# Designing a minibinder against a CdiI immunity protein

The target is a CdiI immunity protein domain-containing protein from Alteromonadales.

Target sequence: MNRLQALNEIINFGSNLELAAIRIHEFPFDTDEELITINRHHVEKVLKMFISGEISDEQVEQWANFIEGREDLNYDVFGNLIYILANPVLEGKLSISKARKFLDAI

Starting binder sequence: MSFLERFRRVAEPSGQDKKAIRRLELQIRYLEKAETEEQLEALAGKARRLLASPDAPYLPEIIDAFIRGVEELYEEKEAARQ

In silico complex, binder last:
């Protein structure tokens, strides 16, 4: 599993997520390349998984924190939403109602 | 001098990886936004987990500067409410 594959598994909550979470630490944190752009599909999937109960609000927070912590991921288009999801202590705990509103706005 | 400015004075001349520094600077900005001790504790806990990350090991001087800065921030915010 290479860096790009591991990043994609993590940001998509893929079936190989557990392995990808281990493998991502085998690559240098510092890189000169933005490898993936966070898009509507990534965000829609996460919000829908939360609404369905497949993932918790803590898992959404961890996902958003992972994205914020990396310069090989470009999340500029969704910068404000990623900030909100990464920081529920500042912006409020994610709820079904909020997640539906976010889905409608993106 | 703000927490962010004090941290940068230690971090910028260090040998620490610049992307790892910027990751902590982001957390410092969030810590400066906190209004309650509960918010400070939660944000400080998150940042401490980043300090322990195996893929971006931090130099001892960076860790010390961050921890001391958080302690000073607690004191500053507590004093402002008293």
């Amino acid at each position: 599993m290479n860096r790009l594959q591991a990043l994609n598994e993590i940001i998509n909550f893929g079936s190989n997520l557990e392995l990808a979470a281990i493998r991502i630490h085998e690559f240098p944190f510092d890189t000169d390349e933005e490898l993936i752009t966070i898009n509507r599909h990534h965000v829609e999937k996460v919000l829908k998984m939360f609404i369905s109960g497949e993932i918790s609000d803590e898992q959404v927070e961890q996902w958003a924190n992972f994205i914020e912590g990396r310069e090989d991921l470009n999340y500029d288009v969704f910068g404000n939403l990623i900030y909100i999801l990464a920081n529920p202590v500042l912006e409020g705990k994610l709820s079904i109602s909020k997640a539906r509103k976010f889905l409608d706005a993106i | 001098m703000s927490f962010l400015e004090r941290f940068r004075r230690v971090a910028e001349p260090s040998g620490q990886d610049k992307k790892a520094i910027r990751r902590l600077e982001l957390q410092i900005r969030y810590l400066e936004k906190a209004e309650t001790e509960e918010q400070l504790e939660a944000l400080a806990g998150k940042a401490r987990r980043l300090l322990a990350s195996p893929d971006a090991p931090y130099l001892p001087e960076i860790i010390d500067a961050f921890i001391r800065g958080v302690e000073e921030l607690y004191e500053e915010k507590e004093a402002a409410r008293q």

All structures and binding outcomes here are computed predictions, and none has been measured.

## Tyr30Arg/Leu43Phe

Q: How does Tyr30Arg/Leu43Phe compare in predicted affinity with the parent, the best design so far?

A: It falls far short, so the starting design remains the parent. There, binder Tyr30 in helix 2 hydrogen-bonds to target Glu68 and rests against Tyr83 and Asn87. Binder Leu43 in helix 3 makes nonpolar contact with target Val89 and Leu90. The mutant cannot be placed reliably on the target. Phenylalanine may be too bulky, or the tyrosine ring may be missed, but this pair cannot separate the two.

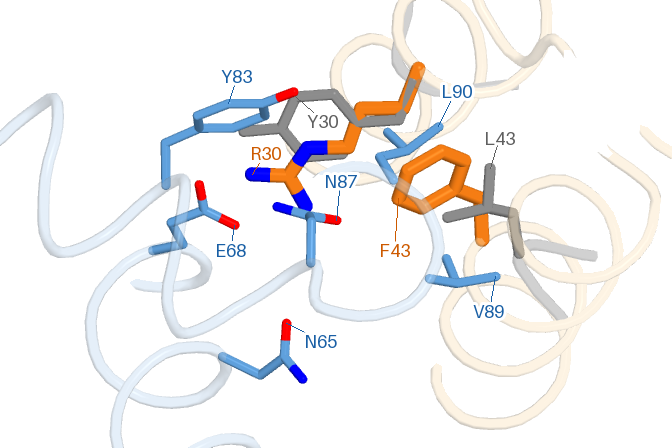
Tyr30Arg/Leu43Phe is laid onto the parent's pose near target Glu68, Tyr83, Val89 and Leu90, with old side chains gray, new ones orange and target residues blue. Each close-up shows one of several predicted models, with close polar atoms joined by dashes; only those that persist from model to model count as bonds in the text.

## Lys19Leu/Gln39Asn

Q: How does Lys19Leu/Gln39Asn look for binding?

A: Very poor; predicted binding deteriorates sharply. Binder Lys19 in helix 2 lies against target Phe29 and Glu71, forms a salt bridge with Asp30 and hydrogen-bonds to the Thr31 backbone. Binder Gln39 in helix 3 hydrogen-bonds to the backbone of target Val89. Leucine has no charge and asparagine has less reach, so either could explain why no dependable pose emerges.

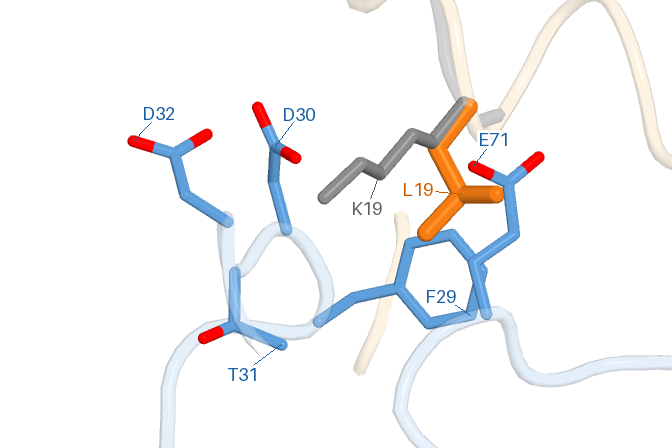
Lys19Leu is shown near target Phe29, Asp30, Thr31 and Glu71, with the mutant laid onto the parent's pose.

## Lys19Arg/Tyr30Arg

Q: Consider Lys19Arg/Tyr30Arg. Does it raise, lower or preserve predicted binding?

A: It lowers it greatly, and the binder's position becomes uncertain. Arginine keeps the charge of binder Lys19, but its broad, flat tip may fit differently beside target Asp30 and Thr31. Tyr30Arg has now appeared in two mutants, neither of which isolates its effect.

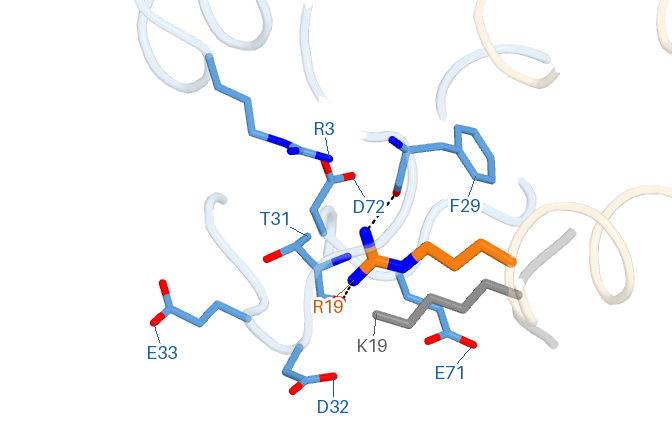
Lys19Arg is shown with target Phe29, Thr31, Asp32 and Glu71.

## Lys19Val

Q: Is Lys19Val likely to strengthen binding?

A: No, it probably weakens it. Valine still touches target Phe29, Asp30 and Glu71, but loses the salt bridge to Asp30 and the hydrogen bond to Thr31. Binder Leu43 also loses contact with target Val89. This single mutation suggests that filling the space is not enough, and that lysine's reach and charged tip suit this acidic patch.

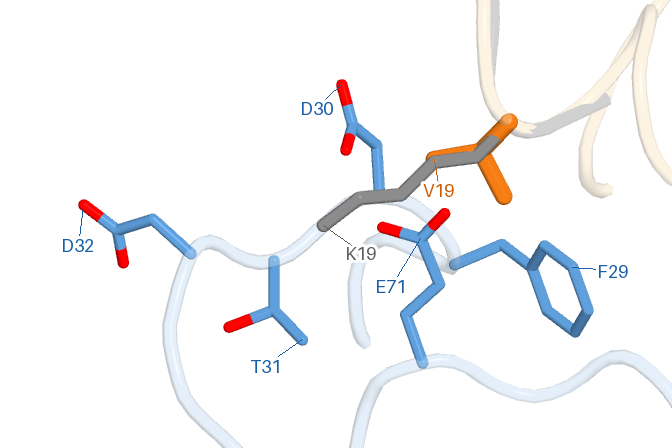
Lys19Val is shown with target Phe29, Asp30, Thr31 and Glu71.

## Asp55Met

Q: Does Asp55Met strengthen the binder's modelled hold on the target?

A: No, predicted binding gets much weaker, with no trustworthy pose. Binder Asp55 sits in a loop, where it hydrogen-bonds to target His25 and leans against Phe29. Methionine could in principle suit those rings, but it is longer and cannot reproduce the carboxylate's hydrogen bonding.

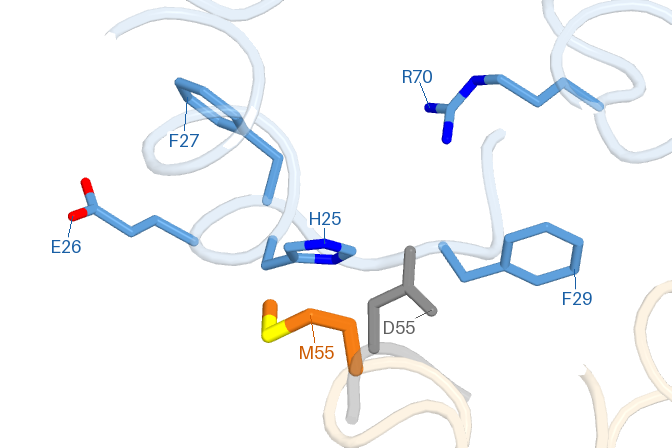
Asp55Met is shown near target His25, Phe27 and Phe29, with the mutant laid onto the parent's pose.

## Lys19Asn/Leu26Gln

Q: Is Lys19Asn/Leu26Gln predicted to bind less well than the parent?

A: Yes, far less well. Of the lysine's target partners, binder Asn19 keeps only Glu71. Binder Leu26 in helix 2 lies against target Glu68, whereas glutamine there makes no lasting contact. Both positions give something up, so the loss cannot be assigned to either alone.

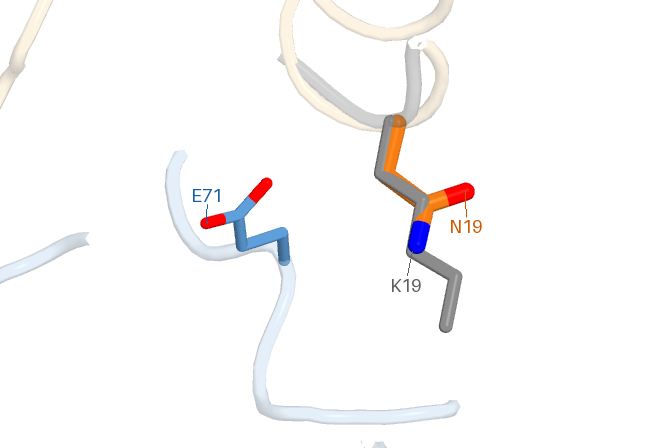
Lys19Asn is shown near target Glu71, with the parent binder laid onto the mutant's pose.

## Glu38Leu

Q: How does Glu38Leu compare with the parent in predicted affinity?

A: It matches the parent closely and is not carried forward. Binder position 38 is in helix 3, and neither glutamate nor leucine consistently touches the target from there, which probably explains the tolerance. Elsewhere, binder Lys19 gains a salt bridge with target Asp32, to no evident benefit.

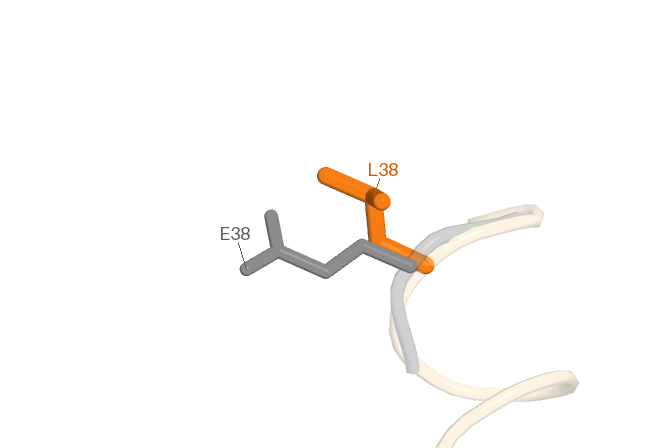
Glu38Leu is shown with no target residue close enough to be drawn.

## Leu26Tyr

Q: How does Leu26Tyr look for binding?

A: Very poor; computed binding drops steeply. The binder's leucine rests on target Glu68, but tyrosine loses that contact and only grazes Tyr75. Binder Asp17 and Lys19 also stop nestling against target Asp30. The larger ring may disturb how helix 2 is seated.

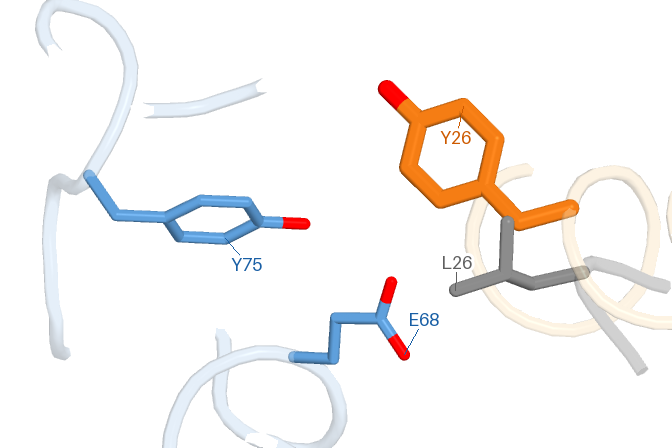
Leu26Tyr is shown with target Glu68 and Tyr75.

## Lys33Pro

Q: Consider Lys33Pro. Does it raise, lower or preserve predicted binding?

A: It lowers it greatly, leaving no reliable arrangement of the two proteins. Binder Lys33 in helix 2 lies against target Leu90. Proline removes the long side chain and, lacking a backbone NH, tends to disrupt helices, so the damage may involve both contact and fold.

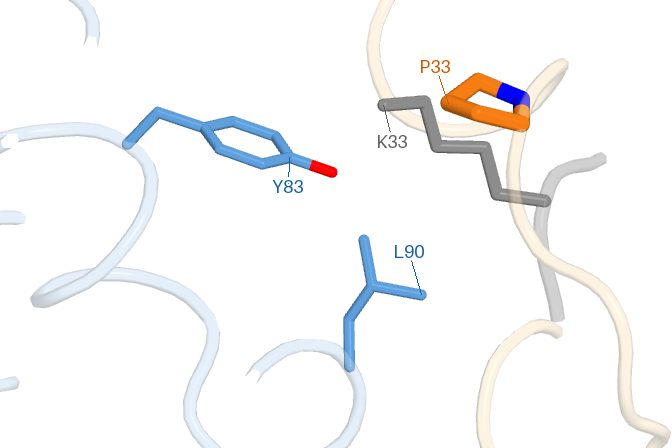
Lys33Pro is shown with target Tyr83 and Leu90.

## Asp55Ala

Q: Is Asp55Ala likely to strengthen binding?

A: No, it probably weakens it. Alanine keeps the contact with target Phe29 but loses His25 altogether, and binder Lys19 no longer nestles against target Asp30. With both a small and a large nonpolar replacement faring worse, aspartate's polar group appears useful in this loop.

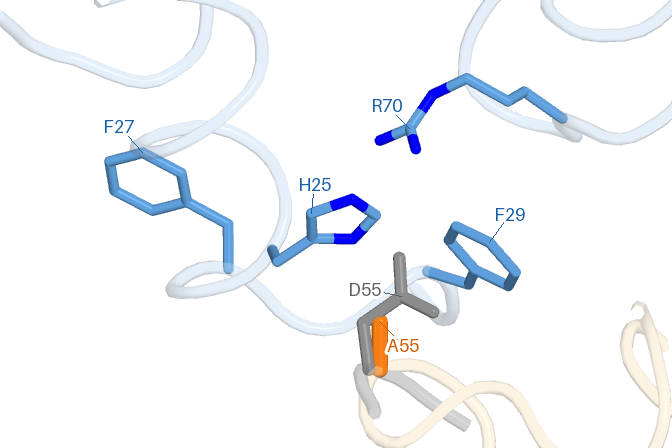
Asp55Ala is shown with target His25, Phe27 and Phe29.

## Asp17Ser/Gln39Glu

Q: Does Asp17Ser/Gln39Glu strengthen the binder's modelled hold on the target?

A: No, predicted binding stays roughly where it was, and the parent is kept. Binder Asp17, in a loop, sits close to the like charge of target Asp30; serine replaces that repulsion with a hydrogen bond. Binder Glu39 still touches target Val89 but loses the hydrogen bond to its backbone. Binder Lys46 also gains a salt bridge with target Glu68. Gains and losses may be cancelling.

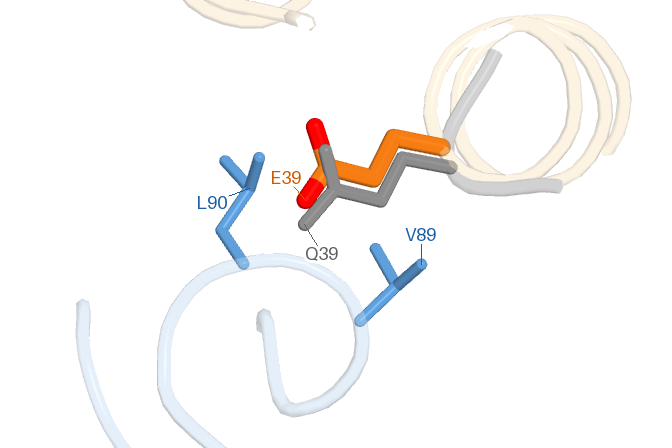
Gln39Glu is shown with target Val89 and Leu90.

## Gln39Ile/Lys46Leu

Q: Is Gln39Ile/Lys46Leu predicted to bind less well than the parent?

A: Yes, much less well, and no convincing pose is found. Binder Lys46 in helix 3 hydrogen-bonds to target Asn65, Asn87 and the Ala86 backbone, while Gln39 bonds to the backbone of target Val89. Neither nonpolar replacement can make such bonds. This probably leaves helix 3 poorly anchored, though each mutation's share is unknown.

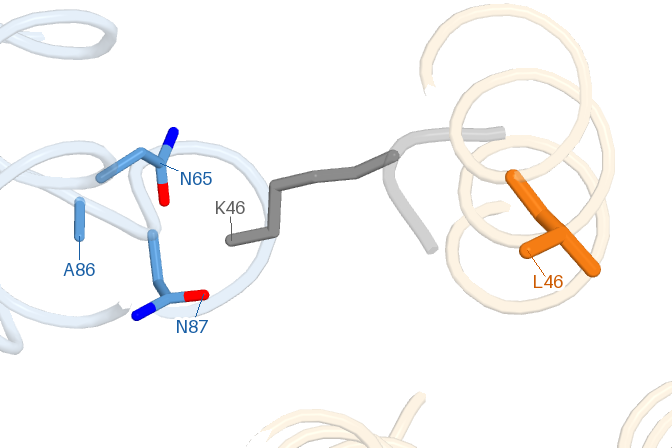
Lys46Leu is shown near target Asn65, Ala86 and Asn87, with the mutant laid onto the parent's pose.

## Gln39Glu

Q: How does Gln39Glu alone compare with the parent in predicted affinity?

A: It falls far short. Glutamate has nearly the shape of glutamine, but its charged side chain cannot donate a hydrogen bond to a backbone carbonyl. It still touches target Val89, yet the bond disappears, as does binder Leu43's contact with that valine. Since Asp17Ser/Gln39Glu comes out about level with the parent, Asp17Ser appears to compensate in that pair.

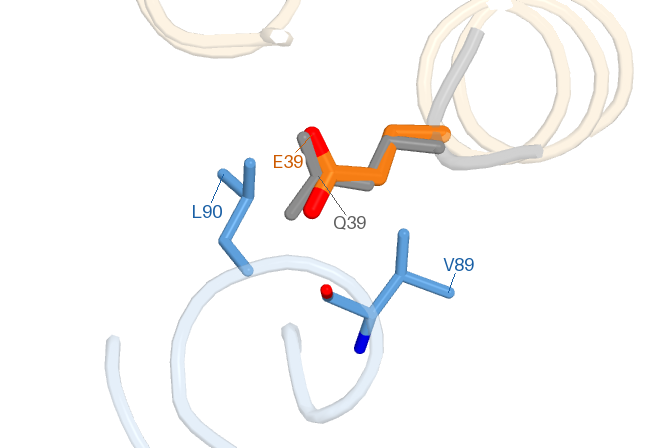
Gln39Glu is shown with target Val89 and Leu90.

## Asp17Ser/Glu38Lys

Q: How does Asp17Ser/Glu38Lys look for binding?

A: Promising: predicted binding improves, and this mutant becomes the parent. Binder Ser17 again hydrogen-bonds to target Asp30, while Lys38 has no stable target contact. The gain comes even though binder Arg23 now lies near the like charge of target Arg70. Serine is the likelier contributor, but Glu38Lys also makes the binder more positive toward an acidic target, and neither is tested alone.

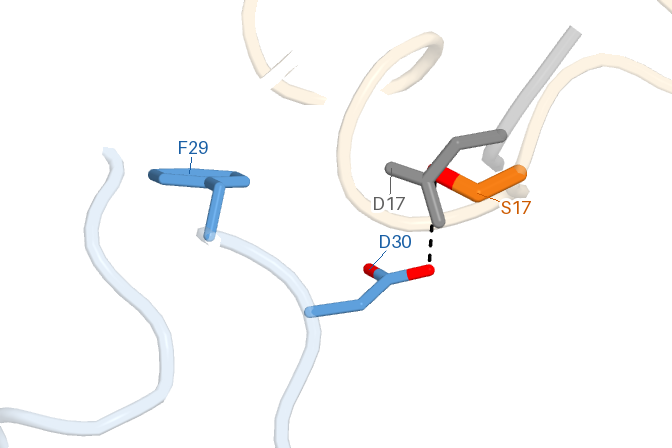
Asp17Ser is shown with target Phe29 and Asp30.

## Lys46Arg

Q: Consider Lys46Arg. Does it raise, lower or preserve predicted binding?

A: It raises it, and Arg46 joins Ser17 and Lys38 in the parent. Like the lysine, binder Arg46 lies against target Asn65 and hydrogen-bonds to Asn65, Asn87 and the Ala86 backbone. The partners are unchanged, so they do not explain the gain. Arginine's broader spread of hydrogen-bond donors may reach them with better geometry.

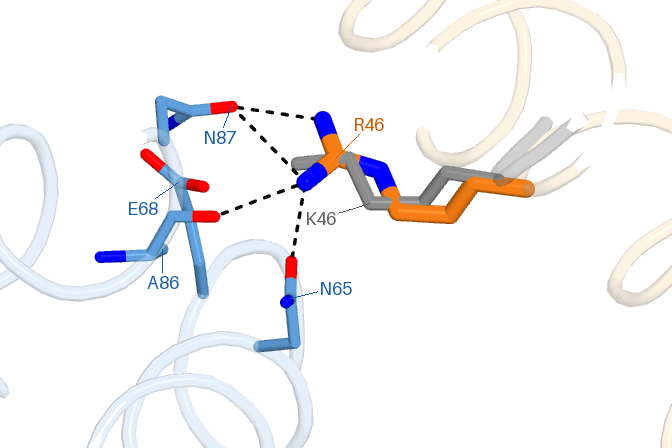
Lys46Arg is shown with target Asn65, Glu68, Ala86 and Asn87.

## Arg46Pro

Q: Is Arg46Pro likely to strengthen binding?

A: No, it probably weakens it severely, and the binder has no well-defined position on the target. Proline cannot supply arginine's hydrogen bonds to target Asn65, Ala86 and Asn87, and it may also kink helix 3. The parent keeps Arg46.

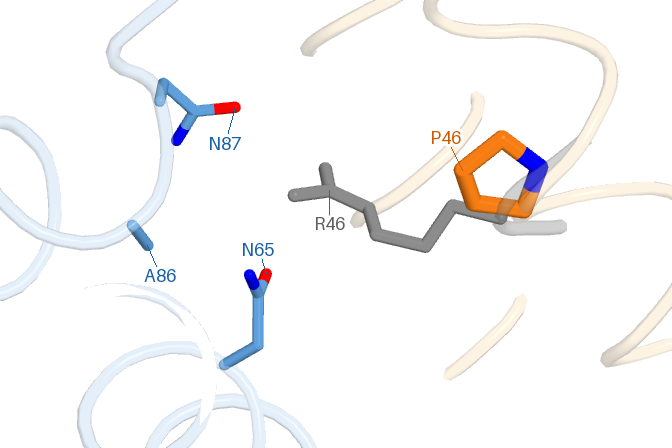
Arg46Pro is shown with target Asn65, Ala86 and Asn87.

## Tyr30Arg

Q: Does Tyr30Arg alone strengthen the binder's modelled hold on the target?

A: Yes, it strengthens predicted binding and is kept. Binder Arg30 forms a salt bridge with target Glu68 in place of tyrosine's hydrogen bond. It gives up Asn87 but still lies along target Tyr83 and Leu90, so it probably gains a charge pairing while preserving the nonpolar contacts. The earlier mutants containing Tyr30Arg may have suffered from Leu43Phe and Lys19Arg. However, the parent has changed since then, and Arg30 might depend on those changes.

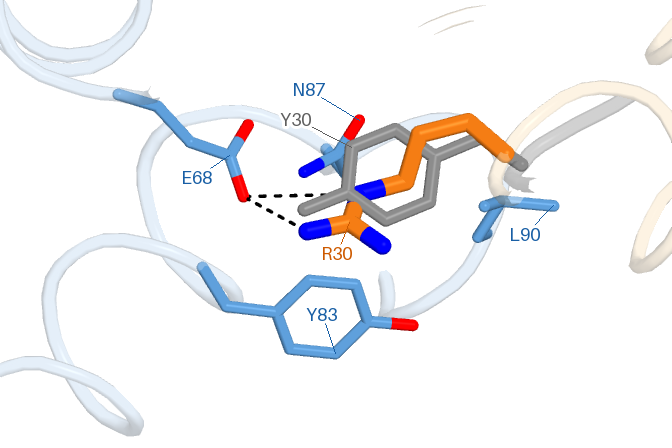
Tyr30Arg is shown with target Glu68, Tyr83, Asn87 and Leu90.

## The final design

The best design is Asp17Ser/Tyr30Arg/Glu38Lys/Lys46Arg. Its interface is modelled with confidence, and it is predicted to bind far better than the starting design.

Final binder sequence: MSFLERFRRVAEPSGQSKKAIRRLELQIRRLEKAETEKQLEALAGRARRLLASPDAPYLPEIIDAFIRGVEELYEEKEAARQ

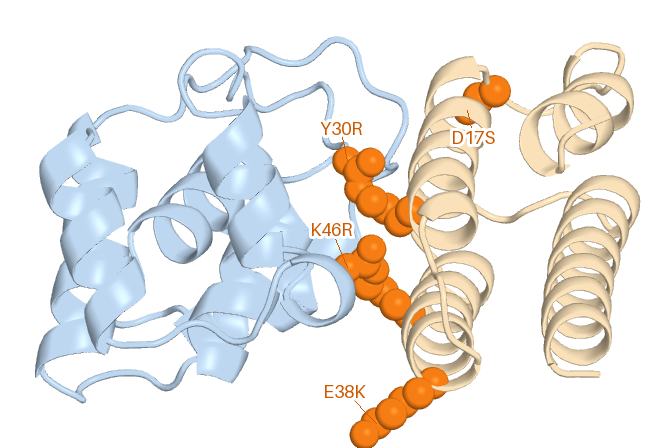
The final complex is shown with the target pale blue, the binder pale orange and the side chains that differ from the start as orange spheres.

## What this target wants from a binder

Around target Phe29, Asp30 and Glu71, the predictions favor neutral hydrogen-bonding or positive side chains. Binder Ser17 bonds to target Asp30, Lys19 reaches the Thr31 backbone, Arg22 pairs with Glu71, and Arg23 rests on Phe29. Nearby, binder Asp55 is preferred to alanine or methionine against target His25 and Phe29.

At target Glu68, they favor binder Leu26 alongside Arg30, which supplies the opposite charge. Binder Lys33 hydrogen-bonds to target Tyr83 and touches Leu90. Along helix 3, they favor hydrogen-bond donors with enough reach: Gln39 for the target's Val89 backbone, and Arg46 for its Asn65, Ala86 and Asn87. Between them, binder Leu43 covers target Val89 and Leu90. Binder position 38 makes no steady contact and appears tolerant.

The predictions argue against acidic side chains at binder position 39 and probably 17, a bulky ring at 26, proline at helical positions 33 and 46, and nonpolar replacements for the polar contacts at 19 and 55.